# Side-chain replacements in a nanobody against the HUA2-LIKE 2 CID domain

An arginine in a loop between helices marks this site on the CID domain of Protein HUA2-LIKE 2 from Arabidopsis thaliana. It offers a binder a positive charge, a long side chain to lie against and a backbone available for hydrogen bonding.

Target sequence: DVQSTRESYEDALCSLVRTKESIGRATCLAMDLMKFGVSAKAMEILAHTLESESNLKRRVDLFFLVDSIAQCSKGLKGDTGCVYLSAIQVILPRLLAAAVPAGATTQENRKQCLKVLKLWLERRILPESIVRHHIRELDSHS

Starting nanobody: EVQLLESGGGEVQPGGSLRLSCAASGFTISNNYMHWYRQAPGKQREWVSTINSDGSTRYASSVKGRFTISRDNAKNTLYLQMSSLRAEDTAVYYCAKEEYDDGDLYGDVYWGQGTLVTVKP

Predicted complex (target, then binder):
């Protein structure tokens, strides 16, 4: 069952589009993987997929999945909700570098990722100082 | 107005080939994420393949190596070349485009009418 769920998650990442249905399905699979105790692997698969993606629009779509996982996790109680939030906090520089790669053509990626980070500030998804640091980093390059 | 019109479906023997077409109007396919999806009887619609605006392609594991997505920008037409067809490929195949509203965080997928592919022994 964990093998089957992992395969479904990978398929959901491969087919991901930025709709409530597509993002929601992938998020539910990520939560199932957390219940199986393999959330670290689920996040590594997501990060690697994001880093390997050549299409700038798809990188934003994948970052919106990170957002969905983070917000869903914030709504959970106990230590299980903290697992994804802690993982995301640790690798956020890696995730943002992948979502907003260096270059003159990444203005739209920057704007969309800033939108997510500002929402994280409002909803206190991650520690305020960490989120503000990354907002400043993205803003200073516009 | 956005319109997607699929064609090229039909009946084929196992191991056979078909080429599906999707004539698009109301937008430029080369500027968009274009997809093929399929829905077998009694099943949920599933993703088959995507061609990105930059021309790069992605495929579901079940069709990788057997199906090829492509486009003809001059004709504003999307294609799916299917080979080594199997019974499990029997489905209605849909051409799809993301529909994105500027004010929303999320968009929707706009679907064509579909074209039926039947693989029979």
């Amino acid at each position: 069952d964990v093998q089957s769920t992992r395969e479904s998650y990978e398929d959901a990442l491969c087919s991901l589009v930025r709709t409530k249905e597509s993002i929601g399905r992938a998020t539910c699979l990520a939560m199932d993987l957390m219940k199986f105790g393999v959330s670290a692997k689920a996040m590594e698969i997501l990060a690697h997929t994001l880093e390997s993606e050549s299409n700038l629009k798809r990188r934003v779509d994948l970052f919106f999945l990170v957002d969905s996982i983070a917000q869903c996790s914030k709504g959970l109680k106990g230590d299980t909700g903290c697992v994804y939030l802690s993982a995301i906090q640790v690798i956020l520089p890696r995730l943002l570098a992948a979502a907003v790669p260096a270059g003159a053509t990444t203005q739209e990626n920057r704007k969309q990722c800033l939108k997510v980070l500002k929402l994280w500030l409002e909803r206190r998804i991650l520690p305020e100082s960490i989120v503000r640091h990354h907002i400043r980093e993205l803003d200073s390059h516009s | 107005e956005v319109q997607l019109l699929e064609s090229g479906g039909g009946e084929v023997q196992p191991g056979g080939s078909l080429r599906l077409s999707c004539a698009a109007s109301g937008f430029t396919i080369s500027n968009n994420y274009m997809h093929w999806y399929r829905q077998a009887p009694g099943k949920q619609r599933e993703w088959v393949s995507t061609i990105n605006s930059d021309g790069s392609t992605r495929y579901a594991s079940s069709v990788k190596g057997r199906f090829t997505i492509s486009r003809d920008n001059a004709k504003n037409t999307l294609y799916l070349q299917m080979s080594s067809l199997r019974a499990e490929d029997t489905a209605v195949y849909y051409c799809a485009k993301e529909e994105y509203d500027d004010g929303d965080l999320y968009g929707d997928v706009y679907w064509g009418q579909g074209t039926l592919v039947t693989v029979k022994p």

Numbering is sequential along each chain, without an antibody scheme. All structures and outcomes here are computed predictions, and real binding may differ.

The loop arginine, target R18, initially meets the binder's CDR3: Y100 and Y106 rest against it, while the backbones of L105 and G107 hydrogen-bond to it. Nearby, binder E98 forms a salt bridge with target K57, and framework W47 covers target C14 and S15. Each candidate makes replacements in the parent, the best binder so far.

## Y33D/D54Y/G107Y

In the parent, Y33 of CDR1 lies against target K57 and R58, D54 of CDR2 grazes target S54 and N55, and G107 pairs with the backbone of target R18.

The candidate ranks far lower and is dropped. With no reliable binding pose predicted, contacts cannot explain the loss or assign it to one replacement.

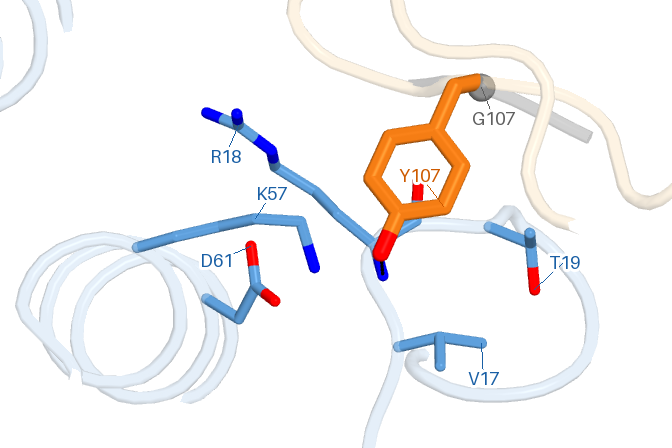
G107Y near target V17, R18, T19, K57 and D61, with the old side chain gray, the new one orange and target residues blue. Here and below, any dashes link polar atoms that lie close in one sampled model; some don't hold up in repeat predictions, and the text doesn't count them.

## Y33T/Y100W/G107A

Here Y33, beside target K57 and R58, shrinks to threonine. The Y100 ring on target R18 grows, and G107, bonded to that arginine's backbone, gains a methyl group.

This combination is expected to enhance affinity and becomes the parent. The pose shifts: W100 lies on target R18, A107 bonds to the backbones of target R18 and K20, T33 has no stable contact, and binder E98 loses its salt bridge. The broader indole may suit arginine's flat cationic group, and alanine may steady CDR3, but their contributions are not separated here.

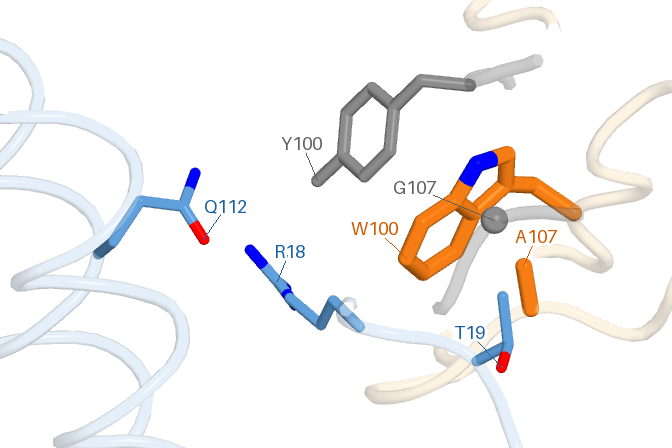
G107A and Y100W with target R18, T19 and Q112.

## R58Q/W100E/A107E

Binder R58, in CDR2, hydrogen-bonds to the backbone of target C14 and L16 and touches the target's own R58 despite their like charge. Binder W100 and A107 both engage the arginine loop.

Predicted affinity falls sharply, so the parent stays. No dependable pose emerges. Glutamates might seem to complement a basic loop, but their charge probably cannot repay the loss of aromatic surface and the binder arginine's hydrogen bonds.

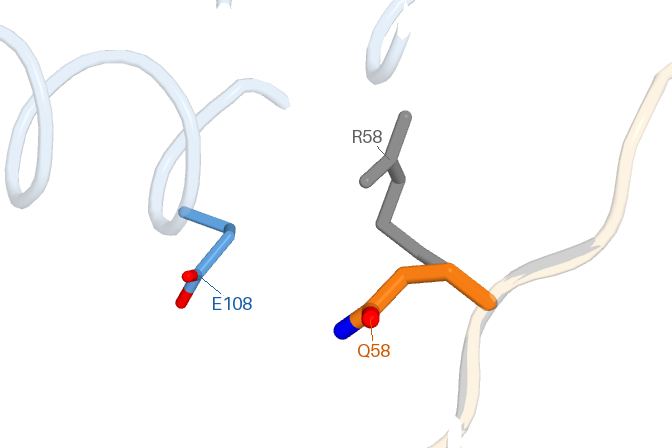
R58Q near target E108, with the old binder laid onto the new pose.

## N32D

Binder N32, in CDR1, has no lasting contact with the target, and this replacement gives it a negative charge.

The ranking is essentially unchanged, and N32 is retained. Aspartate finds no steady partner either, which probably explains the indifference.

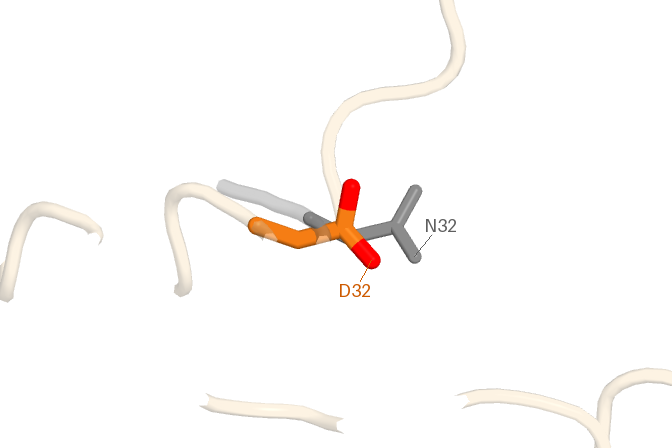
N32D, with no target residue close enough to be drawn.

## N52W/Y106T/D108Q

The parent's N52, in CDR2, touches target K57. In CDR3, Y106 sits among target K20, I23 and F64, hydrogen-bonding to D67 and the F64 backbone, while binder D108 forms a salt bridge with target K20.

These replacements are expected to reduce affinity greatly and are discarded. The complex cannot be modelled with confidence. Removing a well-embedded ring and a charge pair is a plausible cause, though the bulk of W52 could contribute.

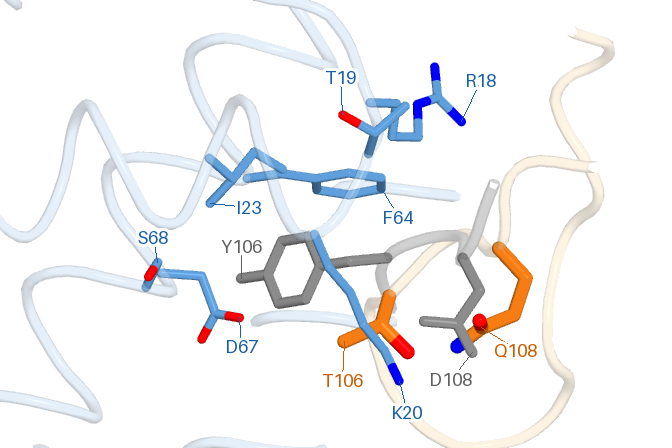
Y106T and D108Q with target residues including K20, I23, F64 and D67.

## I29V/T33V/N52D

Neither I29 nor T33 in CDR1 holds a steady target contact, whereas binder N52 rests against target K57.

The candidate ranks lower, leaving the parent in place. Binder D52 and D54 both form salt bridges with target K57, and binder R58 gains one with target D61. However, that arginine loses its bond to target C14, and binder L105 leaves target K115. Exposed charge pairs may be worth less than the contacts they displace, although the valines could also matter.

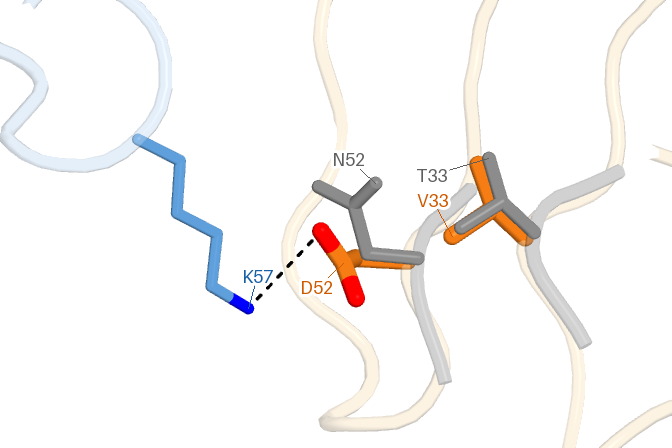
N52D and T33V with target K57.

## A107G

Binder A107 pairs with the backbones of target R18 and K20. This replacement restores the original glycine.

The reversal is expected to reduce affinity, so alanine stays. Glycine keeps the bond to target K20 but loses that to R18, and binder W47 parts from target V17. Since the bonds at 107 belong to the main chain, the methyl group probably helps by limiting the loop's flexibility.

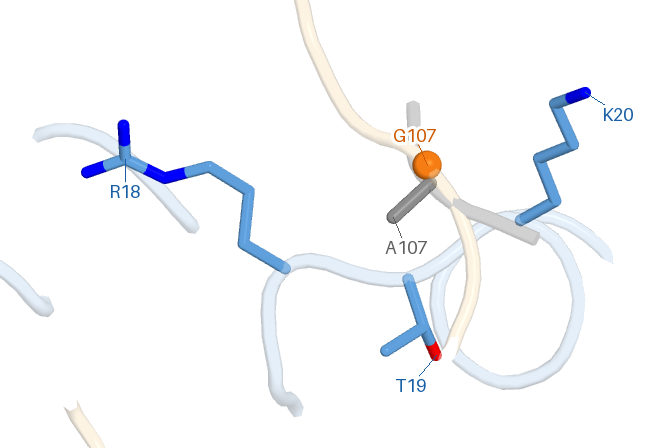
A107G with target R18, T19 and K20.

## W100E

The indole of binder W100, lying against target R18, gives way to a carboxylate.

On its own, this replacement ranks far lower and is rejected. No trustworthy pose remains. The result suggests that target R18 is better served from this position by a broad aromatic face than by an opposite charge, which is costly to strip of water.

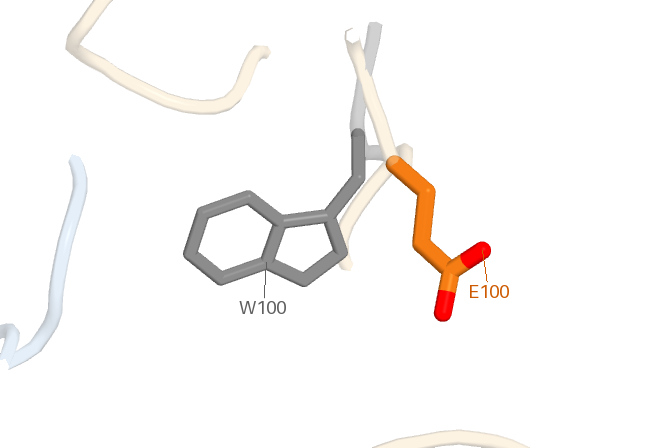
W100E, with the old binder laid onto the new pose and no target residue near enough to draw.

## H35M/S53T/L105Y

H35 in CDR1 touches target V17, and S53 in CDR2 has no stable partner. L105 in CDR3 lies against target F64, K115 and L119, with its backbone bonded to target R18.

A large gain in affinity is predicted, and all three replacements pass into the parent. Y105 preserves the leucine's contacts and also reaches target D67 with a hydrogen bond. M35 only brushes target V17, T53 stays unengaged, and binder N52 and D54 pick up target N55. Tyrosine plausibly suits a hydrophobic patch with an acidic edge, although its effect is not isolated.

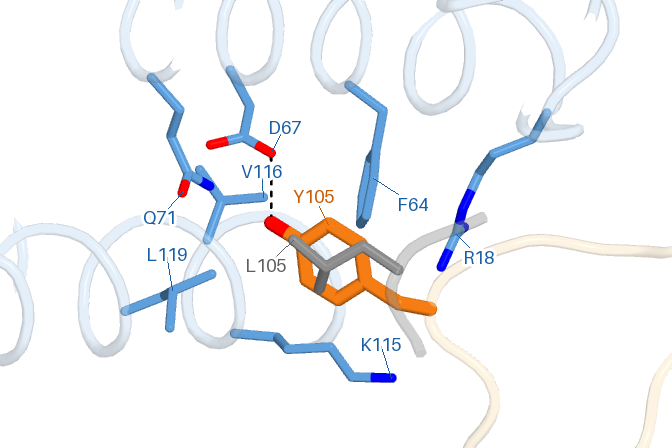
L105Y with target residues including F64, D67, K115 and L119.

## T33Q

In the current parent, T33 makes only glancing contact with target K57. Glutamine lengthens the side chain while keeping it neutral and polar.

This candidate ranks higher and is carried forward. Q33 settles against target K57, and its extra reach likely closes a gap that threonine leaves open.

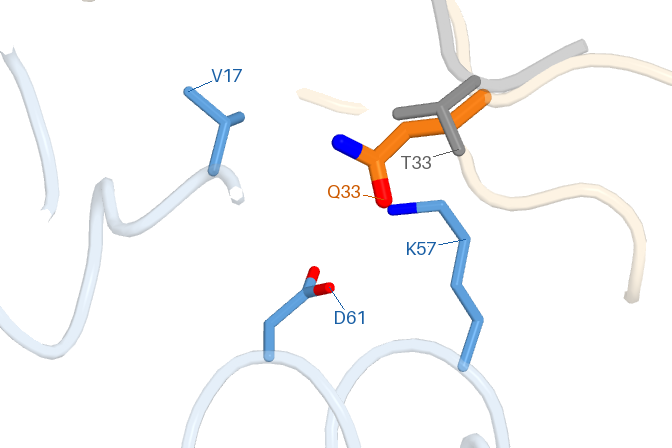
T33Q with target V17, K57 and D61.

## A107H

Binder A107, now held by backbone pairing with target R18, receives an imidazole ring.

Expected affinity is about the same, and the parent keeps alanine. H107 preserves the backbone bond and leans on target R18, but binder W100 moves from that arginine to target K57, which binder Q33 no longer touches. The gains and losses appear to cancel.

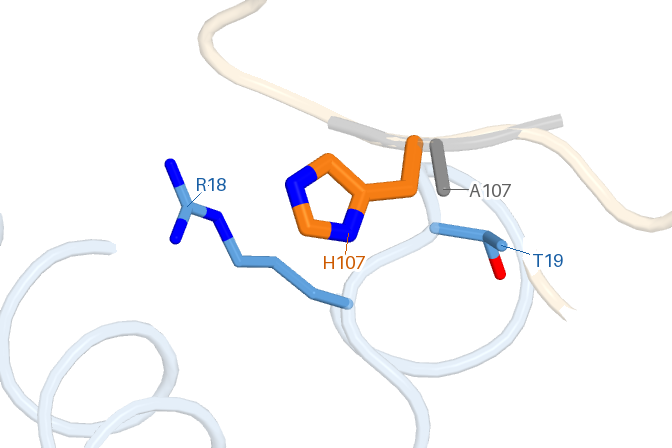
A107H with target R18 and T19.

## Q33W/D54L/G103W

Binder Q33 contacts target K57, binder D54 hydrogen-bonds to target N55, and G103 in CDR3 skims target K115. All become hydrophobic residues.

The result ranks far lower and is set aside. No convincing pose is found, so the cause is uncertain. The tryptophans may crowd the interface, and leucine cannot reproduce aspartate's side-chain hydrogen bonding.

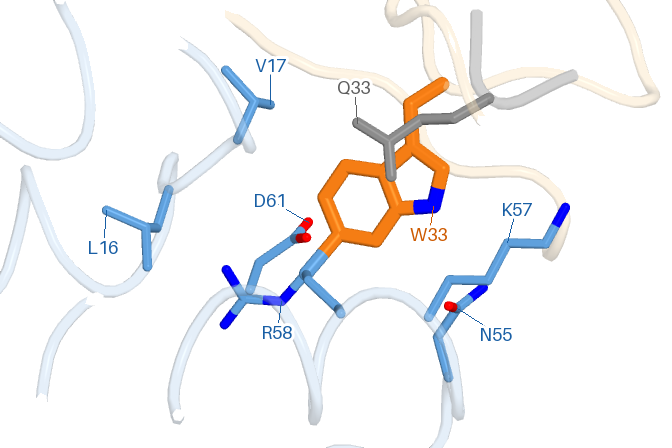
Q33W with target residues including V17, N55, K57 and R58.

## M35F/W100E/Y105G

The parent's M35 sits by target V17 and its W100 covers target R18, while its Y105 spans target F64, D67, K115 and L119.

Together the replacements are expected to reduce affinity severely, and none is kept. F35 still meets target V17, but E100 has no steady contact and G105 retains only the backbone bond to target R18. W100E is already damaging alone, and vacating the F64 patch probably adds to the cost.

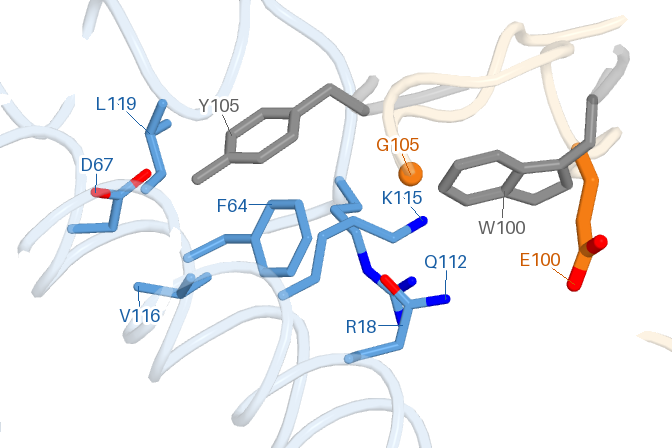
Y105G and W100E with target residues including R18, F64, D67 and K115.

## Q33D/R58Q/A107Y

Binder Q33 rests on target K57, while binder R58 and A107 hydrogen-bond to the backbones of target C14 and R18, respectively.

The candidate ranks far below the parent, which stands. In a shifted pose, D33 still touches target K57, Q58 turns to target N55, and Y107 keeps its backbone bond while lying against target R18 and K57. Losing the anchor at target C14 may let the binder slide, but any of the three could be responsible.

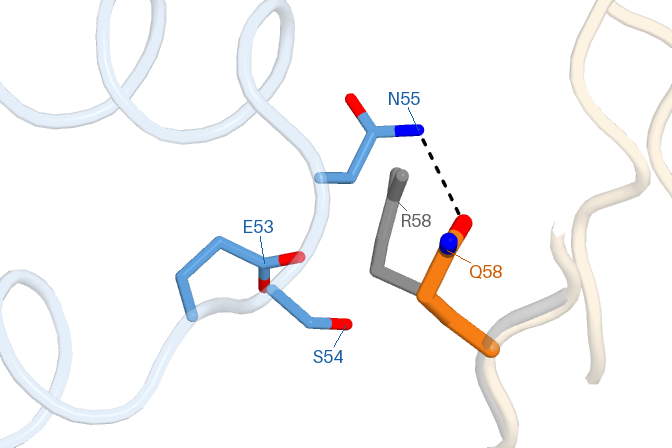
R58Q with target E53, S54 and N55, the old binder laid onto the new pose.

## Y33Q/H35M/S53T/Y100W/L105Y/G107A

The best design overall is the T33Q candidate, which carries these six replacements. It ranks far higher than the starting nanobody, and its interface is predicted with confidence.

Final sequence: EVQLLESGGGEVQPGGSLRLSCAASGFTISNNQMMWYRQAPGKQREWVSTINTDGSTRYASSVKGRFTISRDNAKNTLYLQMSSLRAEDTAVYYCAKEEWDDGDYYADVYWGQGTLVTVKP

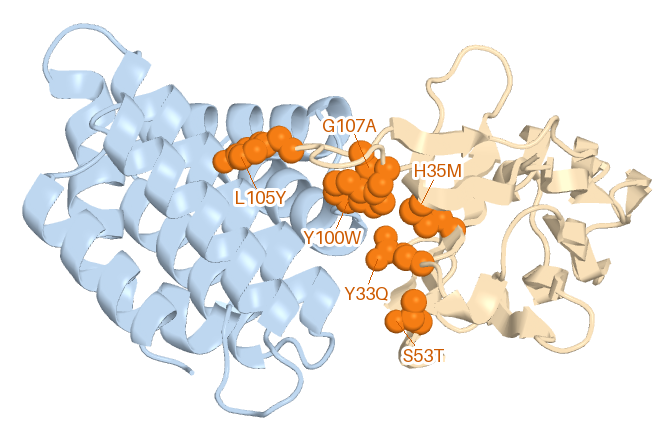
The whole final complex, with the target pale blue, the binder pale orange and side chains that differ from the start as orange spheres.

The predictions favor a binder whose CDR3 pairs with the backbone of the target's R18 loop and surrounds it with aromatic side chains. Position 100 calls for a ring such as tryptophan against target R18. Tyrosine at 105 reaches the target's F64 patch and D67, and tyrosine at 106 lies along target R18 to K20 and I23. At 107, alanine is preferred to glycine, and histidine adds no clear benefit.

Around this core, the favored design places glutamine at 33 and glutamate at 98 against target K57, with N52 and D54 at target N55. Binder M35, W47 and R58 hold the target's stretch from C14 to V17.

The predictions most clearly disfavor glutamate at 100. Evidence from combined replacements also argues against removing the rings at 105 and 106, exchanging binder R58 for glutamine, or placing aspartate at 33, bulky hydrophobic residues at 54 or tyrosine at 107. Although the site is rich in lysine and arginine, no candidate that adds an acidic residue ranks higher, and the modelled gains accompany close packing and hydrogen bonds.